Vps28 and a three-helix minibinder: a mutation series at a mixed hydrophobic and charged helical surface

The binding site on this target poses a mixed chemical problem. Its middle is a strip of aliphatic and aromatic side chains along packed helices, which calls for hydrophobic cover. Its edges carry acidic groups in some places and basic groups in others, so a charge that helps at one edge can hurt at another. A binder has to bury the strip and still match the charges around it. The target is Vps28 (vacuolar protein sorting-associated protein 28), a subunit of the ESCRT-I complex that sorts membrane proteins into endosomal vesicles. Nothing described here has been made or tested in a laboratory: the structures are models, and every effect on binding is a prediction.

Target sequence, Vps28: MYSSFSPTNPTTPTDRSLDQELRLYTTNKDREKYDNMADLYGILVATEYLERAYIRDAISAQEYTPACLKLIAQYKTALNLVSDVVPDINAFIKGYKLSCPAATKRLLEVGVPATVEHASVEGSSGAKHVAETVQVFITLMDSLKLNYVAVDQIHPQLSDLIQSLNKVSTLPGDYVGKVKIRDWLITLNKMKASDEITQDQVRQLLFDLESALTEFHRSLSK

Starting binder, 63 residues: MKLKITKKMIKDLIEAMRNNDPEAPEAFEALFKEMKKEEGITFDELIDLFKEFFKEVMEEEEQ

The predicted pose of the binder on its target:
Amino acid sequence: MYSSFSPTNPTTPTDRSLDQELRLYTTNKDREKYDNMADLYGILVATEYLERAYIRDAISAQEYTPACLKLIAQYKTALNLVSDVVPDINAFIKGYKLSCPAATKRLLEVGVPATVEHASVEGSSGAKHVAETVQVFITLMDSLKLNYVAVDQIHPQLSDLIQSLNKVSTLPGDYVGKVKIRDWLITLNKMKASDEITQDQVRQLLFDLESALTEFHRSLSK
Amino acid sequence: MKLKITKKMIKDLIEAMRNNDPEAPEAFEALFKEMKKEEGITFDELIDLFKEFFKEVMEEEEQ
Repeated sequence: MYSSFSPTNPTTPTDRSLDQELRLYTTNKDREKYDNMADLYGILVATEYLERAYIRDAISAQEYTPACLKLIAQYKTALNLVSDVVPDINAFIKGYKLSCPAATKRLLEVGVPATVEHASVEGSSGAKHVAETVQVFITLMDSLKLNYVAVDQIHPQLSDLIQSLNKVSTLPGDYVGKVKIRDWLITLNKMKASDEITQDQVRQLLFDLESALTEFHRSLSK
Repeated sequence: MKLKITKKMIKDLIEAMRNNDPEAPEAFEALFKEMKKEEGITFDELIDLFKEFFKEVMEEEEQ
């Protein structure tokens, strides 16, 4: 592979060029595995840069925490998708020559942002519930973006989200996100487990989840 | 959101990380500060763009 930084090689004018490169892998399973490995790679590097920016005080805790929570949730999703072909994540990191010690600590060892890690060390169960709730939000939104849109894929995560929200004792009673999530659970309960929600419903659910997450974050900053 | 300047700088960061460039963290910080001043991009948005380009670069290198 060239040191070229461009994702579009000067000789590759379209997305079809990328598909042609991937035809060396003759099955859809092989292509999906490499796509998932590429996603895992990107998450590791993005996390390393984010951690280093926070350690160097280049970004605030308010900027760092939500980004880190998103990356942790996306890491868990990506790792599950590659578990068959990447049994040893440390070998993957070494094999692709990644210099990501901060990401390794954050994702593989600690599992929560540095800002939450310190709060948990002080013994506060409230911070743990907040972190868990944000992780469930992000995991569900990522699943939808990855086209996991069957009722039996969405409903358990929405149920987990409501349960997580109920554990956050500092959440105001008028937090509207619970109503939106319950309405979606009612909608899904009218469907069969293998049914898929429509693309319009995916877009609306993503919007509702993003709005609920924004309001969740705002409600805790008061 | 304007992607022209951001896309080139993200590609440069991908290369720096792969080459284990010791200045890559400072380059990332400088990119974020510059983009926030000119375009109002949040750190989350920058991270999302970064991941998208890493996926493209990694797919090419898996070949």

On the target, the hydrophobic strip includes Tyr41, Val45, Ala46, Tyr49, Ala53, Ala67 and Leu71. Around it lie the acids Asp35, Asp39 and Glu63 and the bases Arg52, Arg56 and Lys70. In the starting model, binder helix 1 places Met17 against Val45 and Tyr49. Helix 2 sets Phe28 on Tyr49 and Ala53, and pairs Glu26 and Glu29 with Arg56. Helix 3 runs Phe43, Ile47, Phe50 and Phe54 along the strip. This binder is the first working design.

The first mutant combines Lys51 to Trp and Glu61 to Leu, both in binder helix 3. Flag on the pair: possible affinity loss, by prediction, and the working design stays as it is. Lys51 only grazes the target's Gly42 and Ile43, and Glu61 has no steady partner. The mutant's modelled pose is too uncertain to show new contacts. The bulk of tryptophan may be hard to fit beside Gly42 and Ile43, though the two mutations cannot be separated.

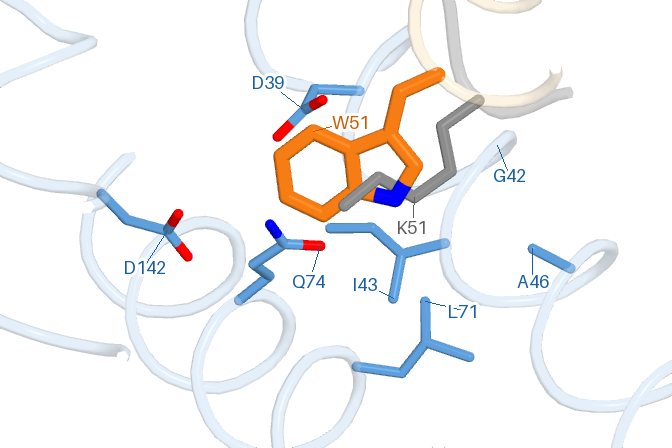
Close-up of Lys51 to Trp, with the variant laid onto the earlier design's pose; the old side chain is gray, the new one orange, and target residues Asp39, Gly42, Ile43, Ala46, Leu71, Gln74 and Asp142 are blue. Each close-up shows one of several predicted models, with close polar atoms joined by dashes; the text follows the consensus of the predictions, so the two can differ.

The next mutant carries Phe43 to Met and Asp48 to Gln, also in helix 3. Scoring against the target places it above the working design, a predicted gain that is carried forward. Phe43 rests on the target's Ala67, whereas Met43 reaches Leu71. Residue 48 has no steady contact before or after. The whole pose shifts: Phe28 gains Leu50 and Ile47 gains Gly42 and Ile43, while Glu29 loses Ala53 and Arg56. A flexible, unbranched methionine may settle more easily into the hydrophobic strip than a rigid ring.

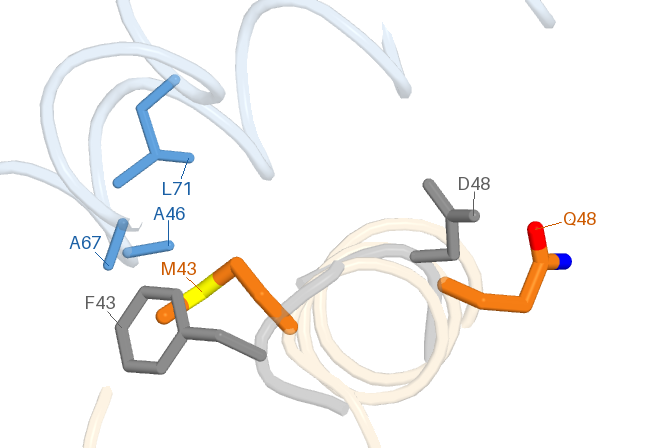
Close-up of Phe43 to Met and Asp48 to Gln, with the old binder laid onto the new pose and target residues Ala46, Ala67 and Leu71 drawn.

Met17 to Ala, in helix 1, and Pro25 to Ala, in helix 2, come together in the following mutant. Its engagement with the target likely fades, according to the model, and the working design is kept. Met17 covers Val45, Glu48, Tyr49, Leu98 and Ser99 of the target, and Pro25 lies on Arg56. No reliable pose emerges for the mutant. Alanine is probably too small to replace the surface that Met17 covers, but the share of each mutation is unknown.

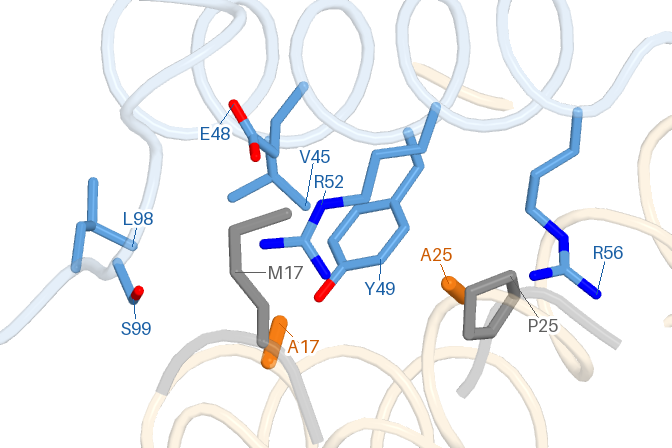
Close-up of Met17 to Ala and Pro25 to Ala, with target residues Val45, Glu48, Tyr49, Arg52, Arg56, Leu98 and Ser99 drawn.

A further mutant pairs Asn20 to Glu, in the loop after helix 1, with Lys51 to Leu. It is predicted to gain affinity for the target by a wide margin, and it becomes the working design. Asn20 hydrogen-bonds to the target's Ser99, while Glu20 keeps only packing there. Lys51 gives up a salt bridge with Asp39, and Leu51 lies instead on Gly42 and Ile43. The pose moves again. Glu29 regains Ala53 and Arg56 and Met43 turns from Leu71 to Leu50, while Phe28 loses Leu50 and Lys36 loses its packing on Glu63. A hydrophobic side chain plausibly suits Gly42 and Ile43 better than a charged one, although Glu20 arrives at the same time.

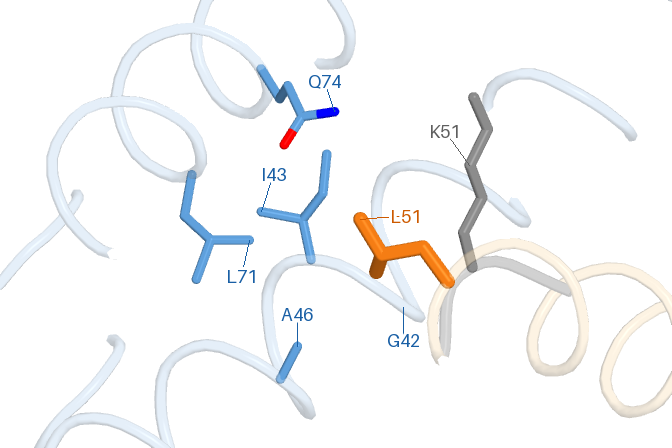
Close-up of Lys51 to Leu, with the old binder laid onto the new pose and target residues Gly42, Ile43, Ala46, Leu71 and Gln74 drawn.

Ala24 to Leu, in helix 2, is then combined with Met58 to Glu, in helix 3. Honestly, this mutant looks like a large step backward in the predictions, and it is set aside. Ala24 sits against the target's Tyr49, but Leu24 makes only slight contact with Arg52. Met58 covers Ala38, and Glu58 hardly meets Tyr34. In the shifted pose Met17 trades Tyr49 for Leu98, Cys100 and a backbone hydrogen bond with Ser99, Glu26 loses its salt bridge with Arg56, and Glu29 loses Ala53. An acid has little to gain beside an alanine, which may be part of the cause.

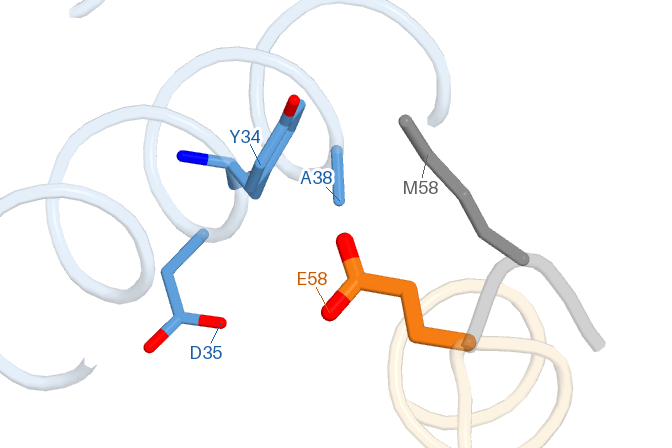
Close-up of Met58 to Glu, with the old binder laid onto the new pose and target residues Tyr34, Asp35 and Ala38 drawn.

Four mutations come next: Ile14 to Tyr, Met17 to Lys, Pro25 to Lys and Leu51 to Ala. Flag on the set: possible affinity loss, predicted to be large, so the working design does not change. Met17 packs against the target's Val45, Glu48 and Tyr49, Pro25 against Arg52, and Leu51 against Gly42 and Ile43; Ile14 has no steady contact. The mutant's placement is not trustworthy enough to read. Lys25 would bring a positive charge to Arg52, which is a likely source of repulsion, but the loss belongs to the set as a whole.

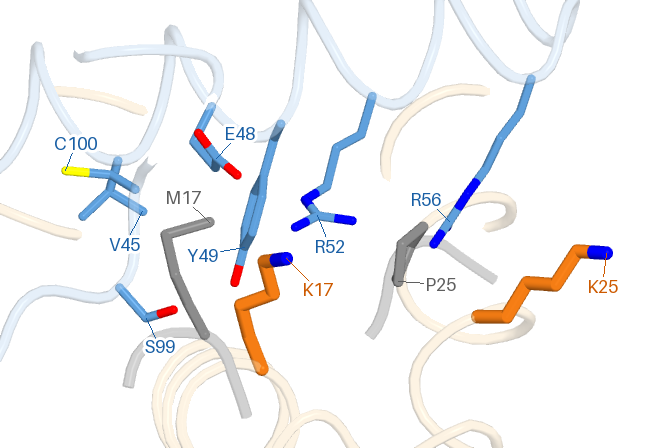
Close-up of Met17 to Lys and Pro25 to Lys, with target residues Val45, Glu48, Tyr49, Arg52, Arg56, Ser99 and Cys100 drawn.

In the next mutant, Glu20 becomes Ile and Gln48 becomes Glu. Scoring against the target places it far below the working design, which is predicted to remain the better binder. Glu20 packs on the target's Ser99, and Gln48 packs on Lys70 and hydrogen-bonds to Gln74. The mutant yields no dependable pose. An acid near Lys70 ought to be acceptable on charge alone, so the known contacts do not explain the size of this loss.

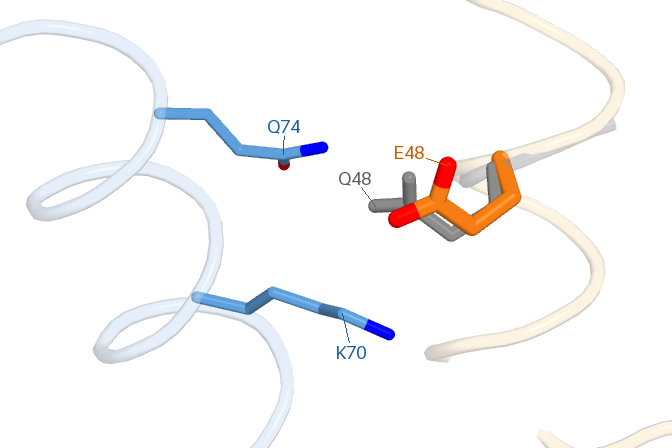
Close-up of Gln48 to Glu, with the variant laid onto the earlier design's pose and target residues Lys70 and Gln74 drawn.

Position 24 changes again, from Ala to Phe, together with Glu61 to Lys. The mutant's engagement with the target likely fades, and the predicted drop is large; it is not carried forward. Phe24 still packs on the target's Tyr49, as Ala24 does, and residue 61 touches nothing steadily in either form. The neighbors suffer, however: Met17 loses Tyr49, and Glu26 and Glu29 lose their salt bridge and packing, respectively, with Arg56. Ile47 gains Leu50. The larger ring may be crowding those neighbors away.

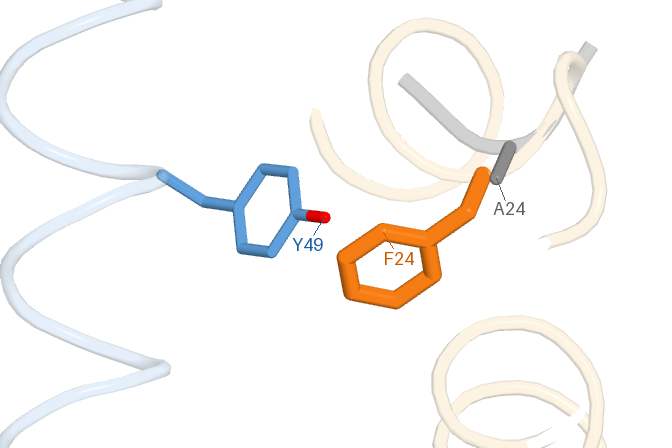
Close-up of Ala24 to Phe, with the old binder laid onto the new pose and target residue Tyr49 drawn.

Phe28 to Thr, in helix 2, and Met58 to Lys, in helix 3, form the next mutant. It is predicted to lose much of its affinity for the target, and the working design stands. Phe28 packs on the target's Tyr49 and Met58 on Ala38. The model finds no settled pose for the mutant. Both replacements are more polar than the originals, which probably suits these two hydrophobic contacts poorly.

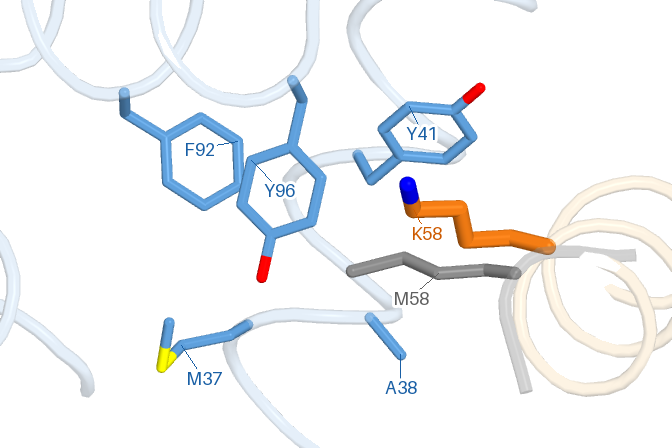
Close-up of Met58 to Lys, with target residues Met37, Ala38, Tyr41, Phe92 and Tyr96 drawn.

Another fourfold mutant carries Arg18 to Ala, Glu26 to Asn, Glu29 to Asp and Gln48 to Leu. Honestly, it looks like a big step backward by computation, and it is dropped. Arg18 hydrogen-bonds to the target's Tyr41. Glu26 and Glu29 both form salt bridges with Arg56, and Glu29 also covers Ala53 and Ala58. Gln48 engages Lys70 and Gln74. No firm pose is available for comparison. Weaker charge pairing with Arg56 is a reasonable suspect, since Asn26 is neutral and Asp29 is shorter, but four changes are entangled.

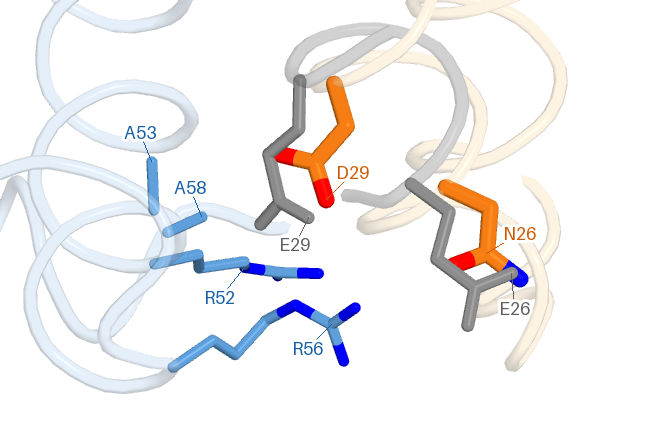
Close-up of Glu29 to Asp and Glu26 to Asn, with the variant laid onto the earlier design's pose and target residues Arg52, Ala53, Arg56 and Ala58 drawn.

Pro25 to Asp, Glu26 to Thr, Glu59 to Asp and Glu61 to Arg are tried together next. Flag on the set: possible no-op for affinity, as predicted, and the working design is retained. Asp25 packs on the target's Arg52 and Arg56 and gains a salt bridge with Arg52, while Thr26 keeps only a faint touch on Arg56 where Glu26 has a salt bridge. Residue 59 stays an acid close to the acid Asp35, and residue 61 still has no steady contact. Glu29 loses Ala53, and Phe54 loses Val45. The salt bridge gained at 25 may roughly offset the one lost at 26.

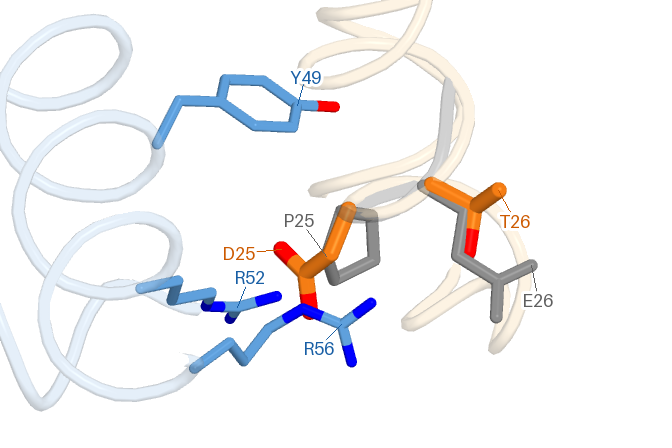
Close-up of Pro25 to Asp and Glu26 to Thr, with the old binder laid onto the new pose and target residues Tyr49, Arg52 and Arg56 drawn.

The pair Arg18 to Asp and Glu20 to Asp alters the end of helix 1 and the loop after it. Scoring against the target places this mutant far below the working design, which is predicted to stay ahead. Arg18 hydrogen-bonds to the target's Tyr41, and Glu20 packs on Ser99. The mutant's pose is too unsure to compare. Asp18 is both shorter than arginine and opposite in charge, so the link to Tyr41 is probably lost.

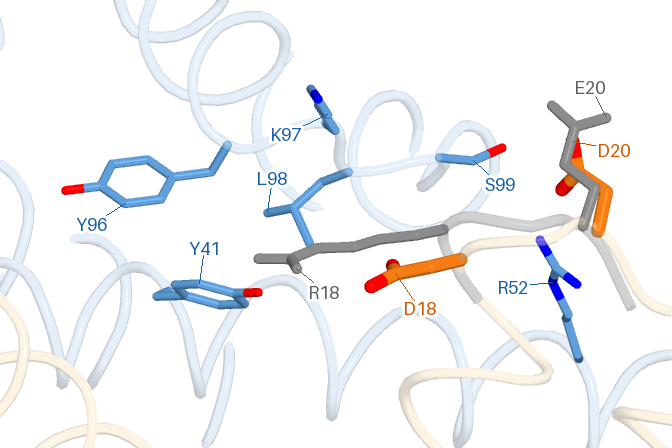
Close-up of Arg18 to Asp and Glu20 to Asp, with the variant laid onto the earlier design's pose and target residues Tyr41, Arg52, Tyr96, Lys97, Leu98 and Ser99 drawn.

Arg18 to Glu now accompanies Leu51 to Ser. The mutant's engagement with the target likely fades, again by a large predicted amount, and it is not adopted. Glu18 has only weak contact with the target's Lys97 and Ser99 in place of the hydrogen bond to Tyr41. Ser51 leaves Gly42 and Ile43, packs on Ala38 and hydrogen-bonds to Asp39. As the pose shifts, Met43 gains Leu71, Asp44 gains a hydrogen bond to Gln74 and Ile47 gains Gly42, but Glu26 and Glu29 let go of Arg56 and Glu29 also loses Ala53. The new polar contact at 51 apparently does not make up for the lost hydrophobic cover and charge pairing.

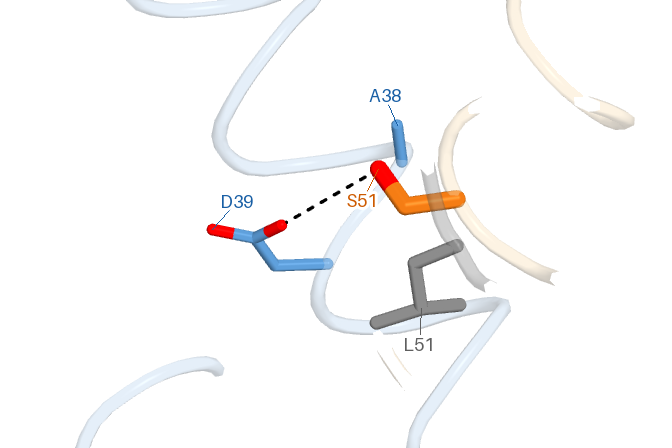
Close-up of Leu51 to Ser, with the old binder laid onto the new pose and target residues Ala38 and Asp39 drawn.

Met17 to Leu, Glu20 to Ser, Gln48 to Asn and Phe54 to Trp make up the next mutant. It is predicted to lose affinity for the target, and heavily, so the working design remains. Met17 covers the target's Val45, Glu48 and Tyr49, Glu20 packs on Ser99, Gln48 engages Lys70 and Gln74, and Phe54 lies on Tyr41, Gly42 and Val45. The model commits to no clear pose. Trp54 keeps the aromatic character but adds bulk, which may not fit there; the other three changes could matter as much.

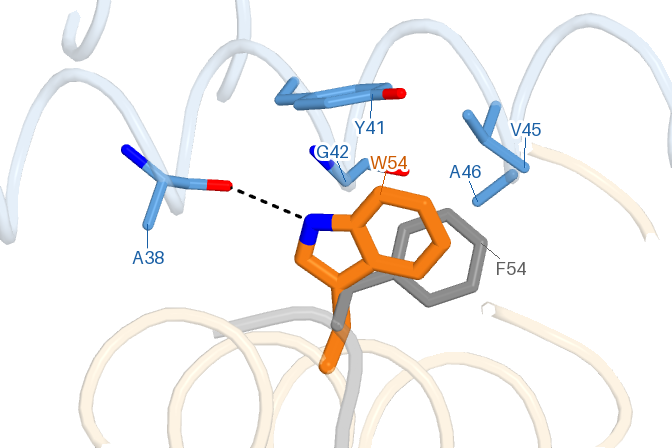
Close-up of Phe54 to Trp, with target residues Ala38, Tyr41, Gly42, Val45 and Ala46 drawn.

Glu15 to Arg, in helix 1, and Glu62 to Asn, near the end of helix 3, are introduced together. Honestly, this mutant looks like an improvement in the predictions, and it becomes the working design. Neither position has a steady contact with the target before or after the change. The contacts therefore do not explain the gain.

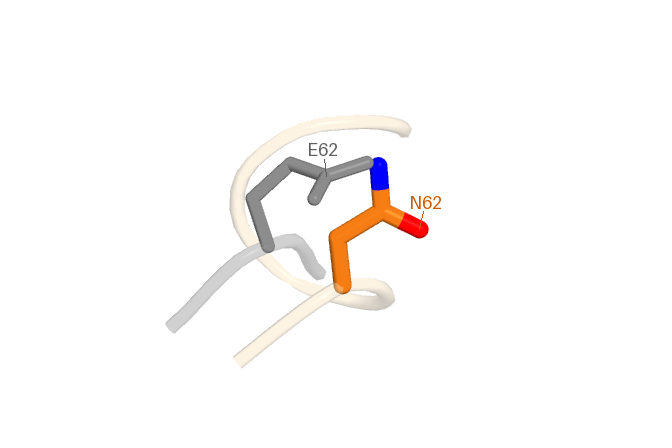
Close-up of Glu62 to Asn, with the old binder laid onto the new pose; no target residue is close enough to be drawn.

The following mutant joins Met9 to Leu, Met35 to Leu, Asp44 to Glu and Glu59 to Arg. Flag on the set: possible affinity gain, by prediction, and it replaces the working design. Residues 9 and 35 make no steady contact in either form. Glu44 keeps the salt bridge of Asp44 with the target's Lys70 and the packing on Ala67, and adds packing on Lys70. Glu59 sits near Asp35 with the same charge, whereas Arg59 forms a salt bridge with it. Nearby, Lys55 gains Asp35, Asn62 gains Tyr34, and the backbone of Met58 hydrogen-bonds to Tyr34. Turning repulsion into attraction at Asp35 is the likeliest contributor, though it is not tested alone.

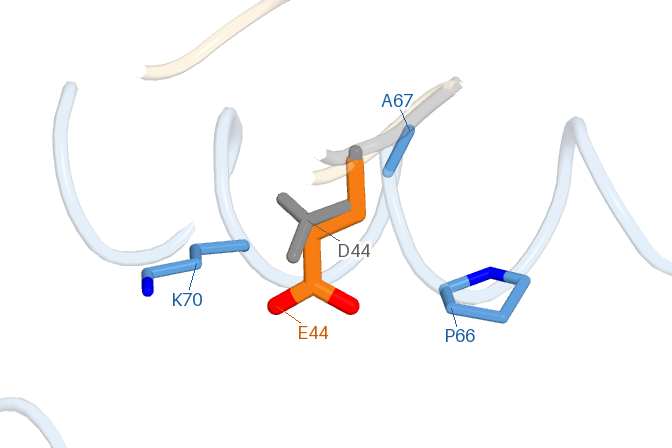
Close-up of Asp44 to Glu, with target residues Pro66, Ala67 and Lys70 drawn.

This last mutant is the best design of the series, and it is predicted to bind far better than the starting binder.

Best design: MKLKITKKLIKDLIRAMRNEDPEAPEAFEALFKELKKEEGITMEELIQLFLEFFKEVMREENQ

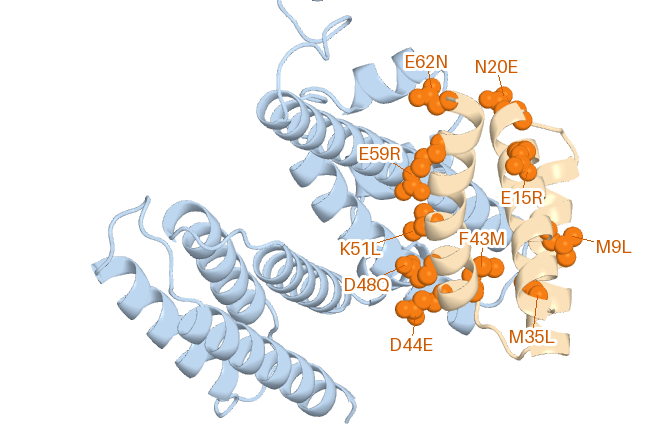
The whole complex, with the target in pale blue, the binder in pale orange, and the side chains that differ from the starting design shown as orange spheres.

Taken together, the predictions favor a binder that covers the target's hydrophobic strip and answers each charged edge with the opposite charge. Because every mutant carries more than one mutation, these lessons are tendencies, not proofs. Along the strip, the model favors Met17 on Val45 and Tyr49, Phe28 on Tyr49 and Ala53, Leu51 on Gly42 and Ile43, and Phe54 on Tyr41, Gly42 and Val45. Met43, Ile47 and Phe50 extend that cover; the last two are never varied. At 51, tryptophan, alanine and serine all appear in losing mutants, which points to a mid-sized hydrophobic side chain. Position 24, against Tyr49, seems to want something small, as both leucine and phenylalanine there accompany large losses.

At the edges, acids at 26 and 29 suit Arg56, although Thr26 is tolerated when Asp25 pairs with Arg52. Glu44 suits Lys70, Lys36 pairs with Glu63, and Lys55 and Arg59 answer Asp39 and Asp35. Gln48, which meets Lys70 and Gln74, is best left alone, since glutamate, leucine and asparagine there all occur in losing sets. The same caution holds for Arg18 and Glu20. What the predictions advise against is a charged side chain at 17 or 58, where hydrophobic contact dominates, extra bulk at 24, and an acid facing Asp35.